# Side-chain choices in a nanobody against CcmA

The nanobody covered a patch of short strands and adjoining loops on the cell shape determination protein CcmA from Frondihabitans. On this surface, leucine, proline and tyrosine side chains lay among acidic and small polar residues. All structures and binding outcomes described here were computed, not measured.

Target sequence: MKKLSGAVSHPLVVEEPLVLTGTALRGALVCDGGSLDLRGAVADKLTIEPGGYVLLSGTCTGSIVVHPGALLEISGTVTGQISRNDGEVWAMAGATIGGRMVGSGGFFVEPDPSAPRAVDPPRFRIAGQGTLVDVVS

Starting nanobody: EVQLVESGGGVVQPGGSLRLSCAASGFTNLPIYMYWYRQAAGIERELIASINIFGDANYVDSVKGRFTISRDNSENTMYLQMNSLRAEDTGLYYCAAEQLQRGKFRVYWGQGTLVTVSS

Folding the sequences together gives this model.
């Protein structure tokens, strides 16, 4: 598994599985086939293209764009915003997401991280609180 | 064509061990999540372990400490090492995989492999 630490002072392009414990100062682009385990931080912009996946347990201080066919799973903090979701966002219990989100993509909330995650595939995501929160379309 | 093929099932005595494999083929991108499920006679199929593309594993309490899920992304194969097997572990074991493909979240299932724990 590739890992990247320290400050990344150029735009980060993710085309394969990557663990980021450092900081991407000039944003990140997660491409088809790319998977980003974001334990550290991304500033500026995080863009997830079709086929891209981000597991955000750290922090994003910039804006996030989720394209159709992309997945963003959040257990950490978005101090910026999800400026557009046209894909799928899974918000785990304890996630902190600032700002308003627009777009036609799915937004799913898992209310209890101590309960068994999804008893059935593909049901670890929980409909409910997120779909009842007014997601601006 | 996407396929998941389980293998390694068989008959084993209580306290014994088995290693199951799930070979995945036909995916354009690696599965984001892979799972092991089991189904005993007369019972709903239950999730027993999960592993994401980064290798993070989760287990239900009934198998924790006895079973180990792992995956090899270079071979696109998932494993379940089952130790200290008990009669109640008998059942049909299924592999499942989740992938996002062209705006759709898709789940794929294998055919199952039978594990029998009996003396």
């Amino acid at each position: 598994m590739k890992k990247l630490s320290g400050a990344v002072s150029h735009p980060l392009v993710v085309e394969e599985p990557l663990v980021l414990t450092g900081t991407a100062l000039r944003g990140a682009l997660v491409c088809d086939g790319g998977s980003l385990d974001l334990r550290g931080a991304v500033a500026d912009k995080l863009t997830i293209e079709p086929g891209g996946y981000v597991l955000l347990s750290g922090t994003c201080t910039g804006s996030i764009v989720v394209h159709p066919g992309a997945l963003l799973e959040i257990s950490g903090t978005v101090t910026g915003q999800i400026s557009r979701n046209d894909g799928e966002v899974w918000a785990m219990a304890g996630a902190t997401i600032g700002g308003r989100m627009v777009g036609s993509g799915g937004f799913f909330v898992e209310p209890d991280p101590s309960a068994p995650r999804a008893v059935d595939p593909p049901r670890f995501r929980i409909a409910g609180q997120g779909t009842l929160v007014d997601v601006v379309s | 064509e996407v396929q998941l093929v389980e293998s390694g099932g068989g008959v084993v005595q209580p306290g014994g061990s088995l290693r199951l494999s799930c070979a995945a083929s036909g995916f354009t991108n690696l599965p984001i999540y892979m799972y092991w499920y089991r189904q005993a006679a007369g019972i709903e199929r239950e999730l027993i372990a999960s592993i994401n593309i980064f290798g993070d594993a989760n287990y239900v309490d009934s198998v924790k400490g006895r079973f180990t899920i792992s995956r090899d992304n270079s071979e696109n194969t998932m494993y379940l090492q089952m130790n200290s097997l008990r009669a109640e572990d008998t059942g049909l074991y299924y592999c499942a995989a989740e992938q996002l493909q062209r705006g759709k979240f898709r789940v794929y299932w294998g055919q199952g492999t039978l594990v029998t724990v009996s003396s």

Numbering runs sequentially along each chain and follows no antibody scheme. In the starting binder, CDR1 residues N29 and Y33 hydrogen-bonded to target D32 and E73, respectively. I53 and F54 of CDR2 rested on the strands around target Y53, while L100 and F105 of CDR3 reached the region of target G69, L71 and W90. Each candidate was built on and compared with the baseline, the best design up to that point.

## N58→K

Binder N58, in CDR2, had no stable contact with the target. With lysine there, computed binding went up, and the candidate became the baseline.

K58 hydrogen-bonded to the backbone of target P113 and lay against A115 and P116. The binder shifted, bringing its Y35 onto target R117 and A118, while its F105 left target W90. Lysine's greater reach probably helped secure this proline-rich loop.

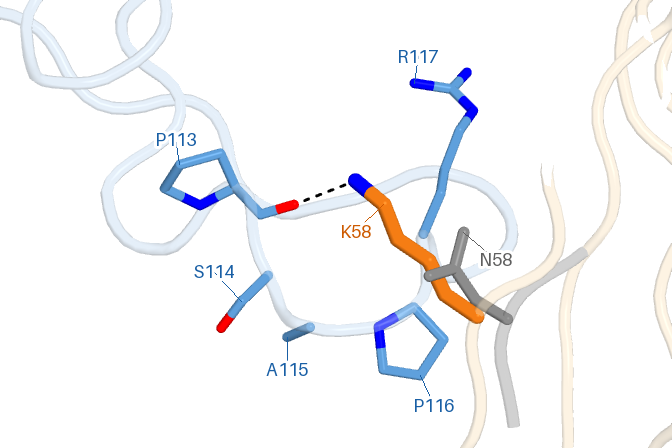
N58→K, with the old side chain in gray, the new one in orange and target residues P113 to R117 in blue. Dashes in these pictures mark polar contacts in a single prediction; the text counts only contacts that most of the models share.

## Y33→R/F54→A

Binder Y33 hydrogen-bonded to target E73 and touched R117, while binder F54 nestled among target M1, S35, L36, D37, Y53 and L55. The double mutation was predicted to impair binding severely and was dropped.

No reliable placement of the binder emerged. Losing both aromatic rings plausibly removed much of the packing, but their shares could not be separated.

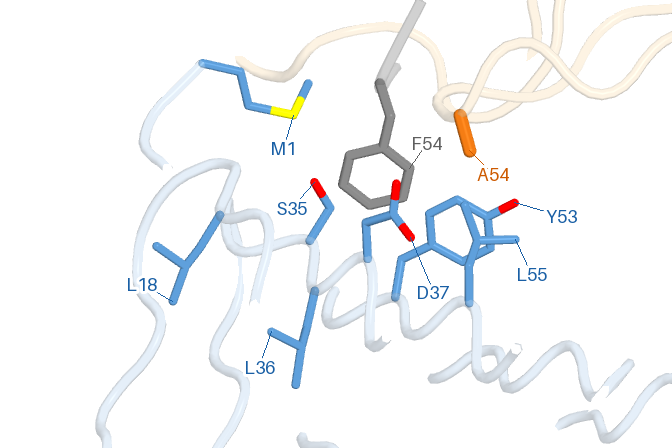
F54→A beside target M1, S35, L36, D37, Y53 and L55.

## F54→Y/F105→G

This candidate added a hydroxyl to binder F54, on the target's strands, and removed the side chain of binder F105, which touched target L71. It was less likely to bind, by the model, so the baseline stood.

Y54 formed hydrogen bonds to target S35 and the nearby backbone but lost L55. G105 made no lasting contact, and binder I53 left target P17 and S35. The new hydrogen bonds may not have repaid the lost packing, though either mutation could have been responsible.

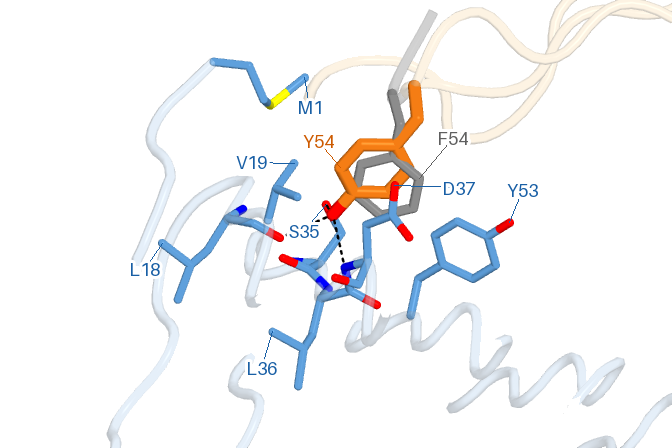
F54→Y among target M1, L18, V19, S35, L36, D37 and Y53.

## Y35→W/K58→L

Both binder residues held the proline-rich loop: Y35 hydrogen-bonded to target R117 and touched A118 and V119, and K58 bonded to the backbone of target P113. Computed binding went down, and neither mutation was kept.

The binder moved, leaving W35 against target A115 and P116 and L58 without a stable partner. Its framework residues Y37 and L47 also lost their loop contacts. This loop seemed to need well-placed polar groups as well as hydrophobic bulk.

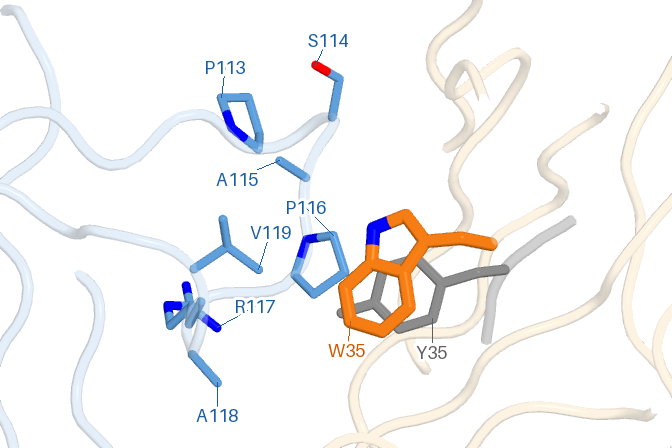
Y35→W alongside the target loop from P113 to V119.

## R102→S

Binder R102, in CDR3, had no persistent partner on the target. Serine left predicted binding about the same and was not adopted. It made no stable contact either, suggesting that this position contributed little to the interface.

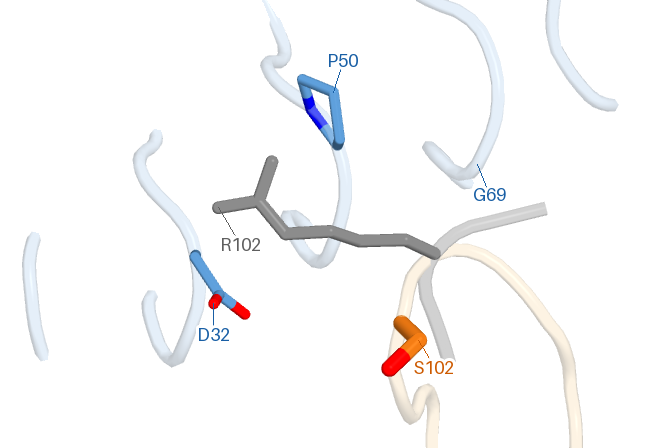
R102→S with target D32, P50 and G69.

## N52→L/Y59→M

Binder N52 only grazed target Y53 and L55, as binder Y59 did target P116. Computed binding hardly moved, and the baseline remained. L52 settled against target Y53, while M59 stayed at the margin, so an added contact brought no evident benefit.

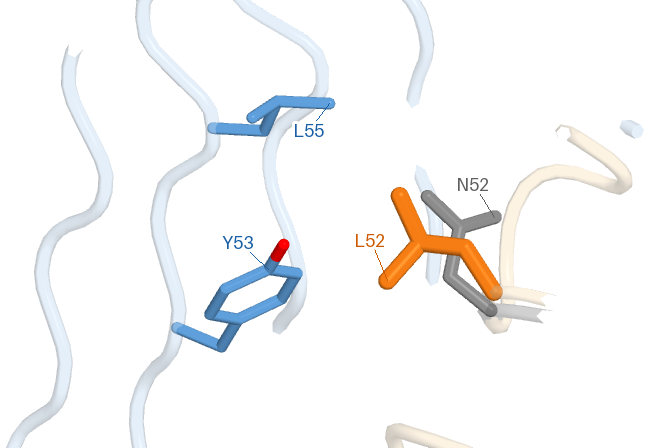
N52→L next to target Y53 and L55.

## Y33→L/F54→W

Leucine replaced binder Y33, the partner of target E73 and R117, and tryptophan replaced binder F54 on the strand patch. The model rated this candidate far less likely to bind, and it was set aside.

The complex was too uncertain for contacts to be read. Leucine could not supply tyrosine's hydrogen bond, and tryptophan may have fitted poorly, but neither effect was isolated.

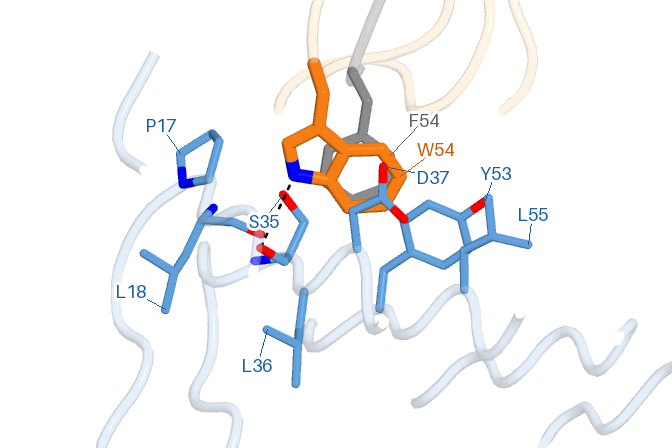
F54→W with target P17, L18, S35, L36, D37, Y53 and L55.

## Q99→A/F105→L

In the binder's CDR3, Q99 had no regular contact and F105 leaned on target L71. Together these mutations were predicted to improve binding, and both entered the baseline.

A99 stayed out of contact, and L105 met target W90. Binder I32 picked up target L71, while binder N29 lost its packing with target G33. CDR3 may have settled more favorably, but the contacts offered no clear explanation.

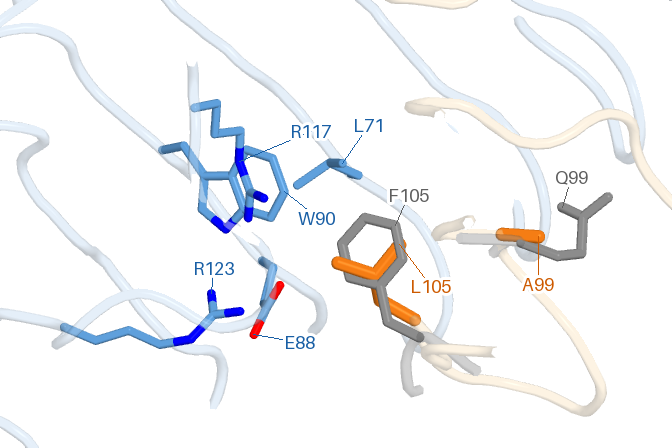
Q99→A/F105→L with target L71, E88, W90, R117 and R123.

## L100→H/V107→S

Binder L100 lay against target G51, G52 and L71, and binder V107 against target V119. Computed binding rose, making this candidate the baseline.

H100 hydrogen-bonded to the backbones of target G51 and G69, while S107 only brushed target V119. Binder E98 gained a bond to the backbone of target D120, although the recently formed contacts with target L71 and W90 disappeared. Glycine leaves backbone groups accessible, which probably suited histidine's polar ring, but the gain belonged to the pair.

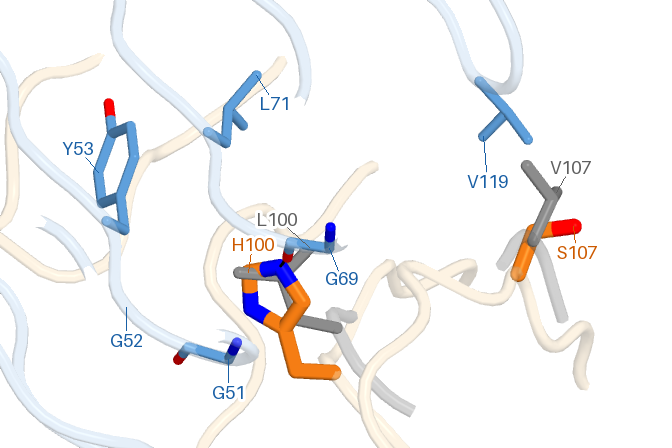
L100→H/V107→S with target G51, G52, G69, L71 and V119.

## F54→S

Here binder F54, which spanned the patch around target L36, Y53 and L55, was changed alone. Predicted binding fell sharply, so phenylalanine stayed.

S54 made only a hydrogen bond to target D37. The binder shifted, and its Y35 lost the bond to target R117. This isolated the importance of position 54, whose ring likely anchored the orientation on which other contacts depended.

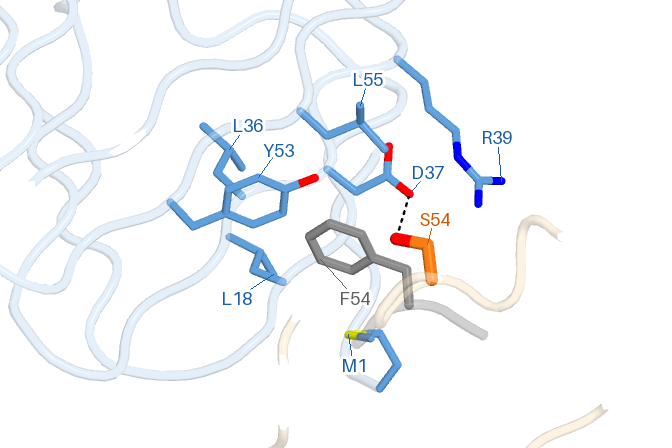
F54→S amid target M1, L36, D37, Y53 and L55.

## Y35→L/I53→H

Binder Y35 hydrogen-bonded to target R117 and lined the loop, while binder I53 fitted against target P17, S35 and Y53. The pair caused a large drop in computed binding and was discarded.

L35 kept target A118 and V119 but lost R117. H53 hydrogen-bonded to target S35 but gave up P17 and Y53, and binder F54 lost target L55. Disturbing the loop and strand contacts together may explain the size of the drop.

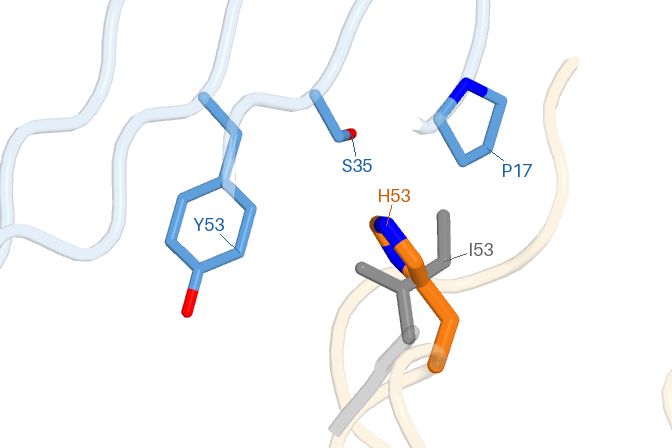
I53→H facing target P17, S35 and Y53.

## H100→F/K104→R

Binder H100 bonded to the backbones of target G51 and G69, whereas binder K104 had no stable contact. The candidate was about as likely to bind, by the model, and the baseline was retained.

F100 lay on target G51 and G52, R104 remained free, and binder E98 gained packing with target V119. Packing apparently could stand in for histidine's hydrogen bonds.

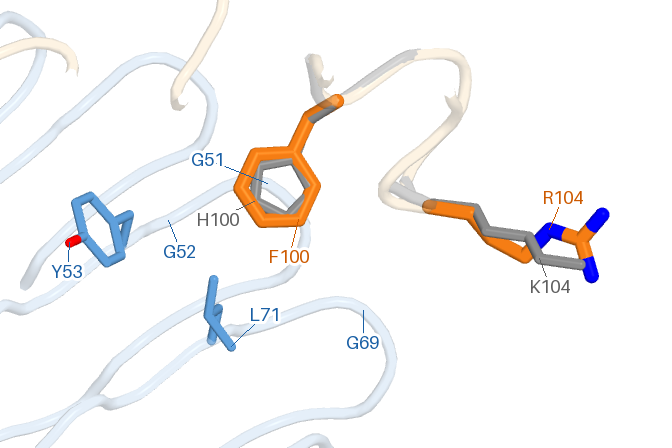
H100→F/K104→R with target G51, G52, Y53, G69 and L71.

## L105→F

Binder L105 by now only skimmed target L71 and R117. Restoring phenylalanine made no appreciable difference to computed binding, and leucine was kept.

F105 contacted target A70 and L71, but binder S50 and K58 lost some loop packing, perhaps offsetting that gain. Leucine itself thus seemed to offer little advantage in this background.

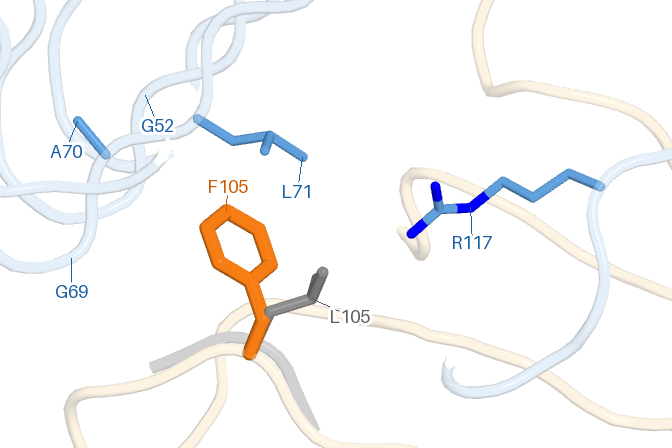
L105→F near target G69, A70, L71 and R117.

## S50→M/Y59→W

Binder S50 sat against target P116 and hydrogen-bonded to the R117 backbone, and binder Y59 lightly touched the same proline. Enlarging both was predicted to impair binding, so the baseline held.

Neither new residue kept a stable contact. The binder moved, and its Y33 and Y35 lost their hold on target R117. The larger side chains probably kept the loop from approaching closely.

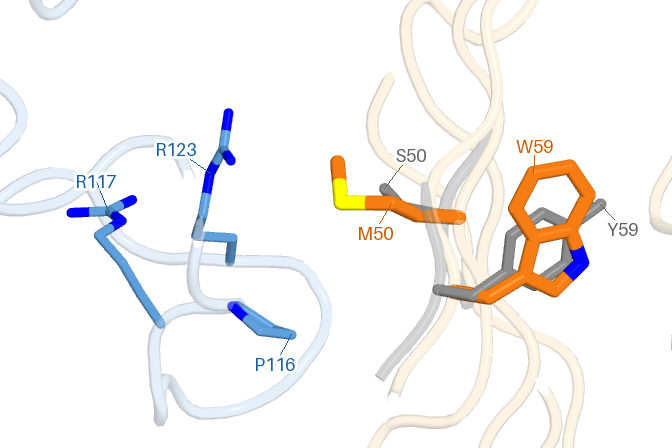
S50→M/Y59→W with target P116, R117 and R123.

## L30→F/L105→F

Both binder leucines made only glancing contacts, L30 with target P17 and L105 with target L71 and R117. Computed binding declined, and the mutations were not carried forward.

F30 still scarcely reached target P17, while F105 met target A70 and L71. Binder S50 lost its packing with target P116, and binder H100 its bond to target G69. Because L105→F alone had been neutral, the cost likely came from L30→F or the combination.

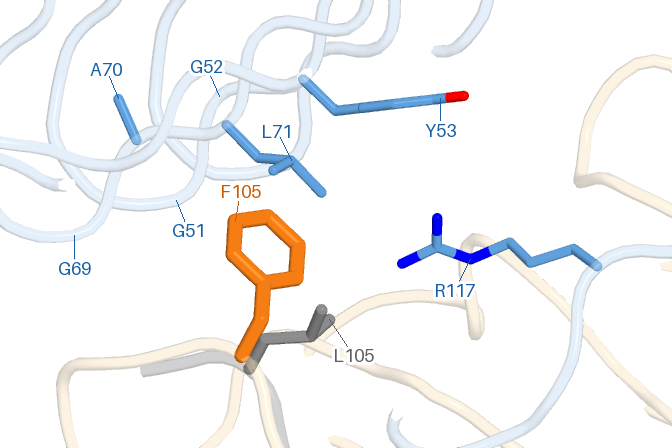
L105→F with target G51, G52, Y53, G69, A70, L71 and R117.

## The resulting design

The best design carried N58→K/Q99→A/L100→H/F105→L/V107→S. Its predicted binding was far better than that of the start, and its interface was modelled with confidence.

Final nanobody: EVQLVESGGGVVQPGGSLRLSCAASGFTNLPIYMYWYRQAAGIERELIASINIFGDAKYVDSVKGRFTISRDNSENTMYLQMNSLRAEDTGLYYCAAEAHQRGKLRSYWGQGTLVTVSS

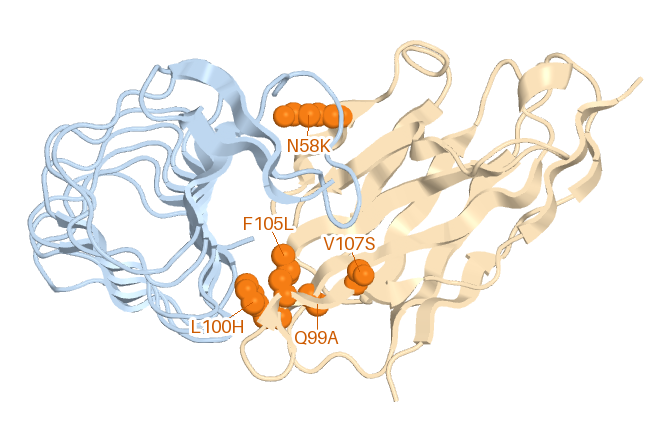
The whole final complex, with the target in pale blue, the binder in pale orange and side chains that differ from the start as orange spheres.

## What the predictions favored against CcmA

On the target's strands, the predictions favored hydrophobic packing by binder F54 and I53, with binder Y33 hydrogen-bonding to target E73. Every candidate that replaced one of these fared worse, although only F54 was tested alone.

Along the target loop from P113 to D120, they favored side chains that combined fit with hydrogen bonding: tyrosine at binder position 35, a small serine at 50 and a long lysine at 58. Binder E98 formed a salt bridge with target R117, and the binder's framework residues Y37, L47, V60 and W109 added packing.

Beside target G51, binder position 100 accepted histidine or phenylalanine, and binder positions 102, 104 and 105 also tolerated change. By these predictions, a designer should avoid shrinking F54, crowding the proline-rich loop or removing its hydrogen-bond partners, and trading the packing on the strands for polar contacts.